Changes to a minibinder against an Escherichia coli AraC family transcriptional regulator

The target is an AraC family transcriptional regulator from Escherichia coli, possibly a single domain of it.

Target sequence: MFMSDSCLRKQLSKENLTFKKIMLDIKMKHASLFLRTTDKNIDEISCLVGFNSTSYFIKVFKEYYNTTPKKYNGIYSITQSTLP

Starting binder sequence: SAEEIVAEFAPSEEAFVALVRRYRRRLAALAAQGSPEALEAYRRAKRFLRRAYSQFERLQRRRDDVLMRNFKVSRRLLRRMEARLQLIRSLRRQ

Structure prediction before any mutation:
Amino acid sequence: MFMSDSCLRKQLSKENLTFKKIMLDIKMKHASLFLRTTDKNIDEISCLVGFNSTSYFIKVFKEYYNTTPKKYNGIYSITQSTLP
Amino acid sequence: SAEEIVAEFAPSEEAFVALVRRYRRRLAALAAQGSPEALEAYRRAKRFLRRAYSQFERLQRRRDDVLMRNFKVSRRLLRRMEARLQLIRSLRRQ
Repeated sequence: MFMSDSCLRKQLSKENLTFKKIMLDIKMKHASLFLRTTDKNIDEISCLVGFNSTSYFIKVFKEYYNTTPKKYNGIYSITQSTLP
Repeated sequence: SAEEIVAEFAPSEEAFVALVRRYRRRLAALAAQGSPEALEAYRRAKRFLRRAYSQFERLQRRRDDVLMRNFKVSRRLLRRMEARLQLIRSLRRQ
């Protein structure tokens, strides 16, 4: 065997975390798109991007974009979307 | 524009695809070992990957639906969007 079971399991665990980070990035970009392009409310958007809790979605969105979903439309419109 | 929105997503999508390919190589290595522990790790990892594909595909379809409803999508962009979905489906079947 070229790599131990223990080593392979460790690498898979690291890759699982990377998957979650990439999926979070994609979810936040989708949330941004929905906010900019639809009249859906925050509860609908949180559900569409795969969050079980709207309050948790708002917390994560704020950590990611440094503003709340409500404020986002005034700061990060399609024409102003230049930073993550 | 629809082109600009697709470009915003492209780096994350490319990262997802690259990671899927790397993850599949790890799965193949686990399967080759054949120990009970390796087979259990293989099954858990395969379930995780299936869930990741499902989330990614669903989100991609929703983005494309928003683009088709709210923006003018050229024939060239439409083909690129369809090719992307076919790539995701082919990765799932491997």

All structures here, and every gain, loss or neutral effect, are computed rather than measured.

Step 1. Changing phenylalanine 9 to valine, leucine 30 to arginine and arginine 58 to glutamate is predicted to make the binder far less potent. No reliable complex emerges. In the starting design, Phe9 rests against target Lys29 and His30, Leu30 covers target Leu8 and Leu12, and Arg58 only grazes target Leu48. A charge facing those first two leucines may be costly, but no change is isolated. The start remains the working design.

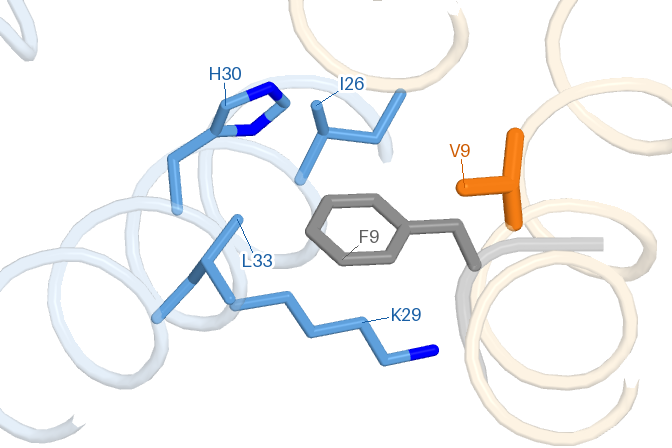
Phenylalanine 9 to valine, overlaid on the earlier pose near target Lys29 and His30, with the old side chain gray, the new one orange and target residues blue. In every panel, a dashed line is a polar contact in that particular model; the text goes by what most predictions agree on, which may be fewer bonds.

Step 2. The variant with phenylalanine 16 to glutamine, leucine 19 to isoleucine and tyrosine 23 to phenylalanine shows greatly reduced predicted binding. Its placement is uncertain, and it is dropped. All three original residues line the binder's first helix and contact target Phe19. The changes put a polar group into this hydrophobic patch and remove the hydroxyl from Tyr23, which hydrogen-bonds to target Asn16; either could matter.

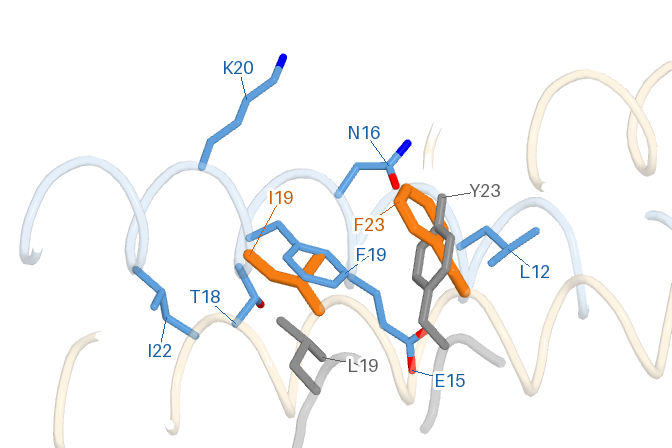
Tyrosine 23 to phenylalanine and leucine 19 to isoleucine, overlaid on the earlier pose near target Asn16 and Phe19.

Step 3. With glutamate 8 changed to aspartate, the binder is expected to bind about the same. The shorter acid keeps the backbone hydrogen bond with target Lys29 but loses the salt bridge to target Arg36, suggesting that this bridge contributes little. The working design keeps Glu8.

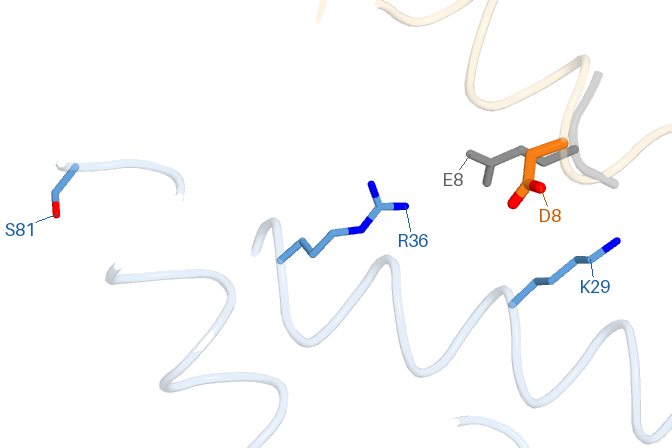
Glutamate 8 to aspartate, with target Lys29 and Arg36.

Step 4. Per the model, glutamate 37 to glutamine, glutamine 55 to glutamate and leucine 59 to arginine probably impair recognition severely. No dependable binding position is found, and the set is discarded. Originally, Glu37 skims target Asp5 and Arg9, Gln55 lies against target Met23, and Leu59 against target His30. A long, charged arginine may fit poorly at 59, though this step cannot show that.

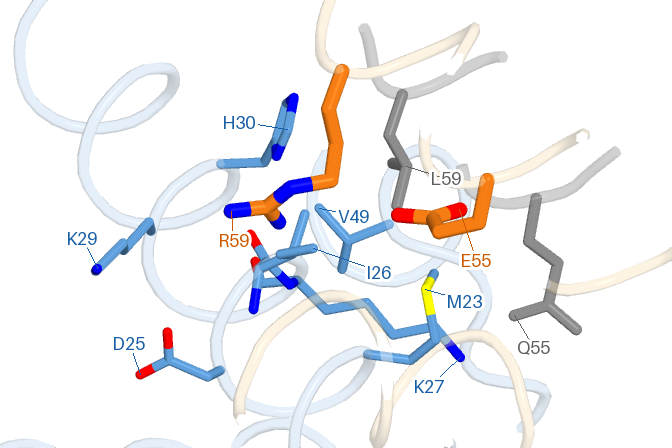
Leucine 59 to arginine and glutamine 55 to glutamate, overlaid on the earlier pose near target Met23, Lys27 and His30.

Step 5. Phenylalanine 9 to aspartate, tyrosine 23 to aspartate and leucine 30 to valine may render the binder far less potent, by prediction. Again the complex is unresolved, and nothing is kept. The binder's Tyr23 spans target Leu12, Glu15, Asn16 and Phe19. Aspartate would give up that coverage and bring a negative charge near target Glu15, a plausible part of the loss.

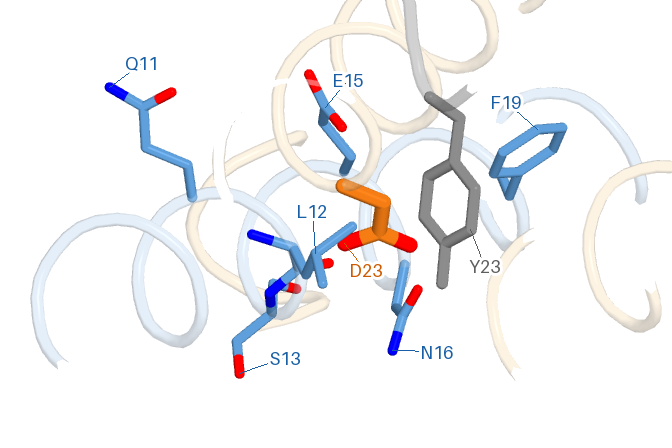
Tyrosine 23 to aspartate, overlaid on the earlier pose near target Leu12, Glu15, Asn16 and Phe19.

Step 6. The variant with glutamate 8 to serine, leucine 30 to alanine and arginine 62 to histidine shows reduced computed binding. Ser8 lacks the bridge to target Arg36, and Ala30 reaches target Leu8 but no longer Leu12. His62 trades a hydrogen bond to the backbone of target Leu48 for packing on that residue and Phe34. Since losing the bridge was neutral in step 3, thinner packing at 30 is a likelier cause. The working design stands.

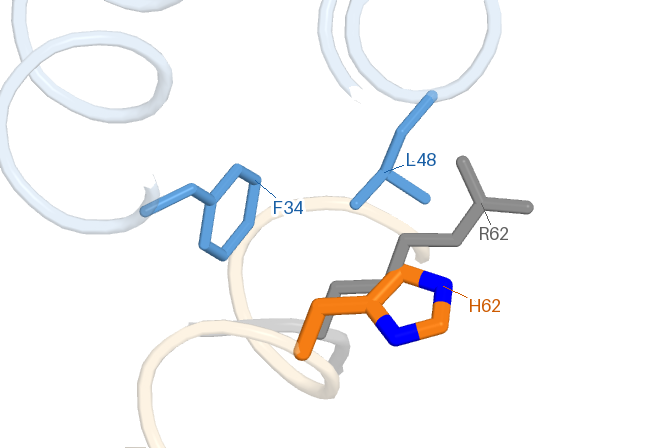
Arginine 62 to histidine, with target Phe34 and Leu48.

Step 7. With alanine 15 to isoleucine, glutamine 33 to arginine and arginine 62 to leucine in place, the binder is expected to bind better. Ile15 offers target Ile22 a larger hydrophobic partner. At the end of the first helix's contact strip, Gln33 touched target Asp5 and hydrogen-bonded to the Met3 backbone; Arg33 forms a salt bridge with that aspartate. Leu62 gives up its predecessor's hydrogen bond and settles against target Phe34. Any of these could help, and all enter the working design.

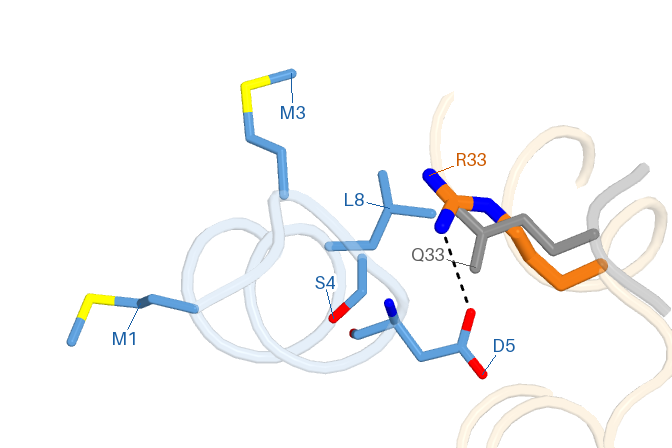
Glutamine 33 to arginine, with target Met3, Ser4, Asp5 and Leu8.

Step 8. Per the model, phenylalanine 9 to tyrosine, arginine 33 to isoleucine and glutamine 55 to valine probably impair recognition. Tyr9 adds hydrogen bonding to target His30, and Val55 packs against target Met23. However, Ile33 cannot form the salt bridge to target Asp5, and the binder's Glu8 and Ser12 lose their hydrogen bonds with target Lys29. The losses appear to outweigh the gains, and the changes are dropped.

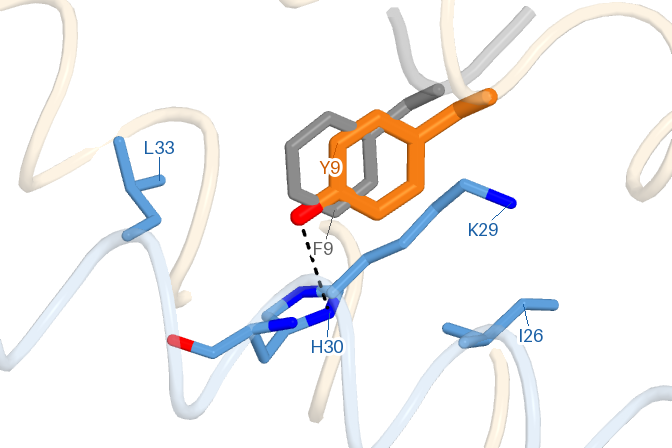
Phenylalanine 9 to tyrosine, with target Ile26, Lys29, His30 and Leu33.

Step 9. Alanine 52 to glutamate is predicted to make the binder more potent. This second-helix position only brushes target Met23 before, and Met23 and Phe19 after, while the binder's Leu59 loses contact with target Lys27. The contacts do not explain the gain. Glu52 joins the working design.

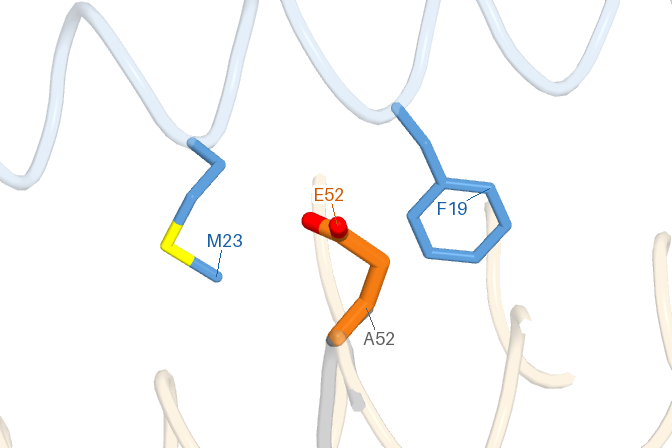
Alanine 52 to glutamate, with target Phe19 and Met23.

Step 10. The variant with isoleucine 15 to leucine, arginine 44 to phenylalanine and phenylalanine 48 to leucine shows reduced predicted binding. Leu15 still meets target Ile22, and Phe44 adds only a glancing contact with target Asn16. The binder's Phe48 covered target Asn16, Phe19 and Lys20, whereas Leu48 reaches only the asparagine. Losing the broad ring seems the likeliest cause. The working design is unchanged.

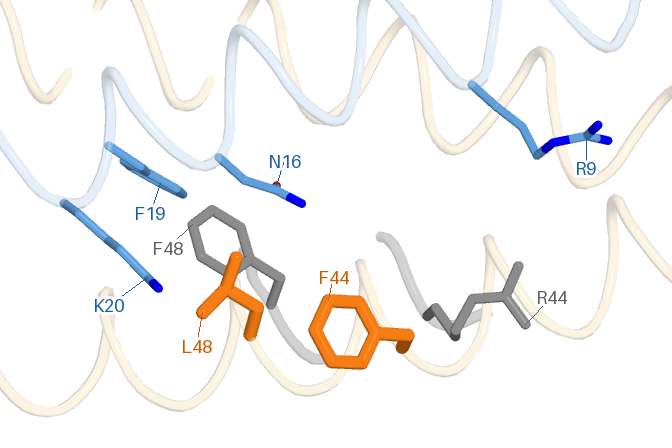
Phenylalanine 48 to leucine and arginine 44 to phenylalanine, with target Asn16, Phe19 and Lys20.

Step 11. With phenylalanine 9 to glutamate, alanine 38 to arginine and alanine 41 to isoleucine in place, the binder is expected to bind about the same. Glu9 hydrogen-bonds to target His30 but gives up packing on that residue and Leu33. Arg38 forms a salt bridge with target Asp5, and Ile41 extends its contact from target Arg9 to Asp5 and Leu8. Gains and losses may cancel, and a ring at 9 appears dispensable in this combination. None is carried forward.

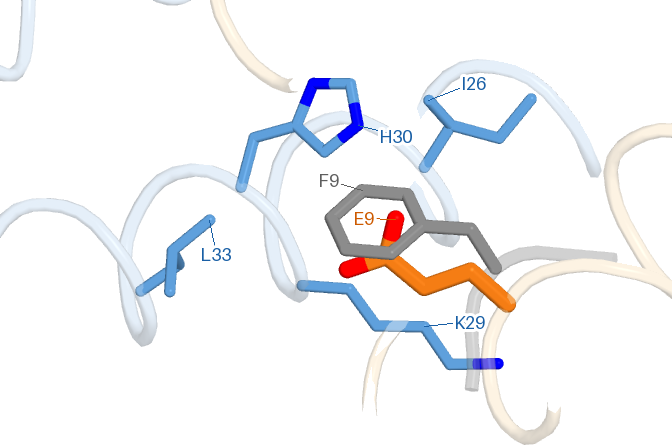
Phenylalanine 9 to glutamate, with target Lys29, His30 and Leu33.

Step 12. Per the model, leucine 19 to isoleucine, leucine 59 to serine and leucine 62 to serine probably impair recognition severely. Ile19 loses target Ile22. Ser59 gains a hydrogen bond to target His30 but stops packing against it and Val49, and Ser62 scarcely reaches target Phe34. Small polar side chains seem poor substitutes on this surface. The leucines stay.

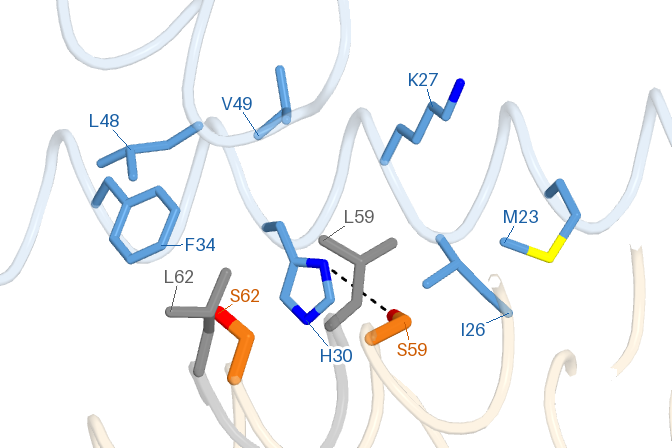
Leucines 59 and 62 to serine, with target His30, Phe34 and Val49.

Step 13. Arginine 26 to methionine, alanine 45 to leucine and valine 66 to isoleucine may render the binder less potent, the calculation suggests. Met26 still lies against target Leu12 and Glu15 but cannot form the salt bridge with the latter. The larger Leu45 and Ile66 find no new partners, and the binder's Ala41 loses target Arg9. The missing charge pair may be responsible, though crowding could contribute. The set is discarded.

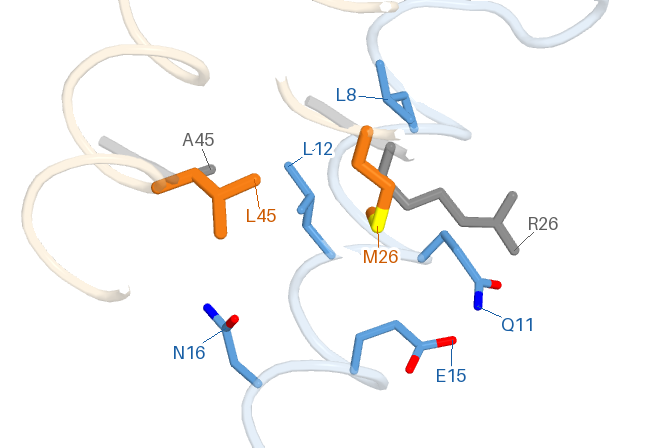
Arginine 26 to methionine and alanine 45 to leucine, with target Gln11, Leu12 and Glu15.

Step 14. The variant with tyrosine 23 to leucine, arginine 33 to isoleucine and arginine 58 to serine shows reduced modelled binding. Leu23 retains only target Phe19, losing the hydrogen bond to target Asn16. Ile33 again forfeits the bridge to target Asp5, and Ser58 loses the hydrogen bond to the backbone of target Leu48. Each removes a polar link, so the cost may be shared. None is kept.

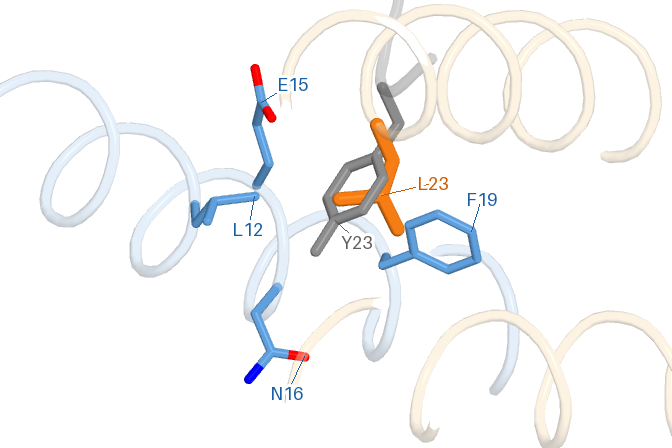
Tyrosine 23 to leucine, with target Leu12, Glu15, Asn16 and Phe19.

Step 15. With valine 20 to alanine, leucine 49 to serine and glutamine 55 to glutamate in place, the binder is expected to bind better. Ala20 and Ser49 largely withdraw from target Phe19, while Glu55 turns a hydrogen bond with target Lys27 into a salt bridge. That pairing plausibly drives the gain, although it is not isolated. Glu55 also appeared in step 4, where its companion changes may have caused the loss. All three enter the working design.

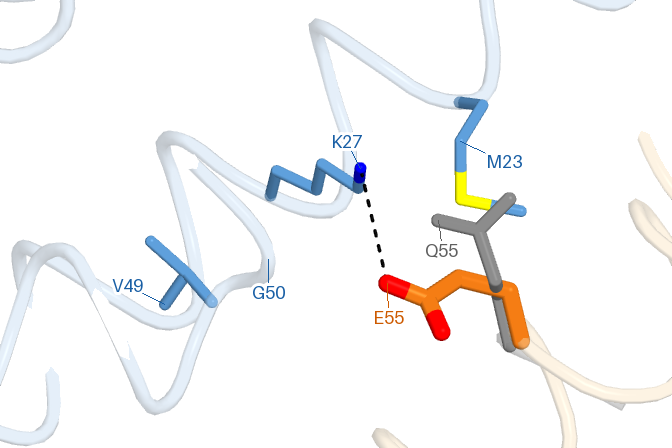
Glutamine 55 to glutamate, with target Met23 and Lys27.

Step 16. Per the model, isoleucine 5 to tryptophan, phenylalanine 56 to isoleucine and leucine 59 to valine probably impair recognition. Trp5 spreads from target Leu33 onto Ser32 and Arg36, and Ile56 adds target Met23. The shorter Val59 loses target Lys27, however, and the binder's Phe9 and Val66 lose target Leu33 and Thr37, respectively. The new bulk may unsettle neighbouring contacts. The changes are dropped.

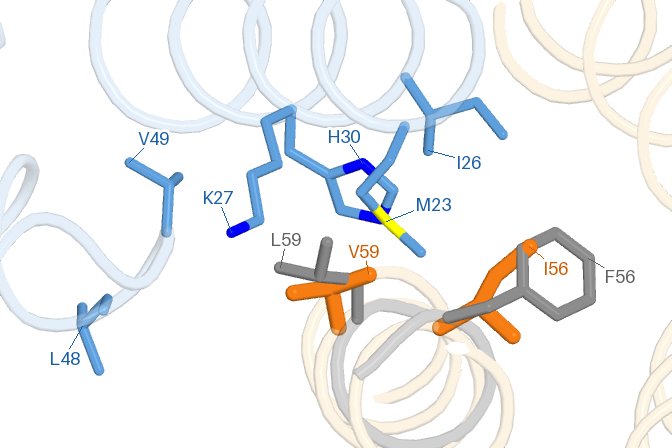
Leucine 59 to valine and phenylalanine 56 to isoleucine, with target Met23, Ile26, Lys27 and His30.

The best design is that of step 15, which also carries the changes from steps 7 and 9. It is predicted to bind far better than the start, with a confidently modelled interface.

Final binder sequence: SAEEIVAEFAPSEEIFVALARRYRRRLAALAARGSPEALEAYRRAKRFSRREYSEFERLQRLRDDVLMRNFKVSRRLLRRMEARLQLIRSLRRQ

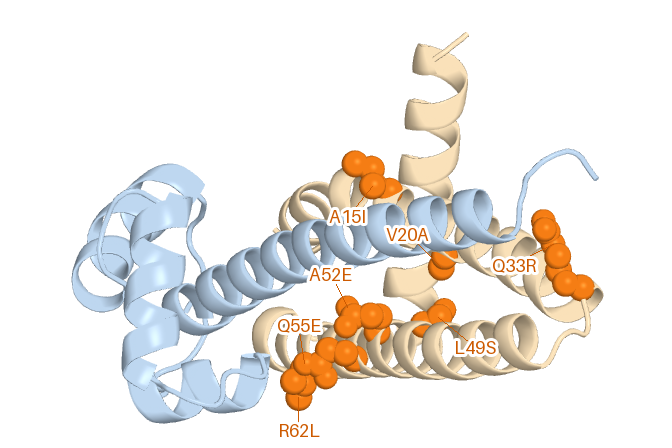
The final complex, with the target pale blue, the binder pale orange and side chains that differ from the start as orange spheres.

The predictions favor a hydrophobic centre, with the binder's Phe16, Leu19, Tyr23 and Phe48 around target Phe19, and Tyr23 also hydrogen-bonding to target Asn16. They favor leucines at binder positions 30, 59 and 62, facing target Leu8, His30 and Phe34 respectively. Around this packing they favor complementary charges: binder Arg26 for target Glu15, Arg33 for target Asp5, and Glu55 for target Lys27. Glutamate is also favored at binder position 52, for unclear reasons.

Binder positions 8, 20 and 49 appear to tolerate smaller side chains. The predictions argue against shrinking the central rings, replacing the interface leucines with shorter or polar residues, or removing the paired arginines. Most of these preferences are inferred from grouped changes; only aspartate 8 and glutamate 52 are tested alone.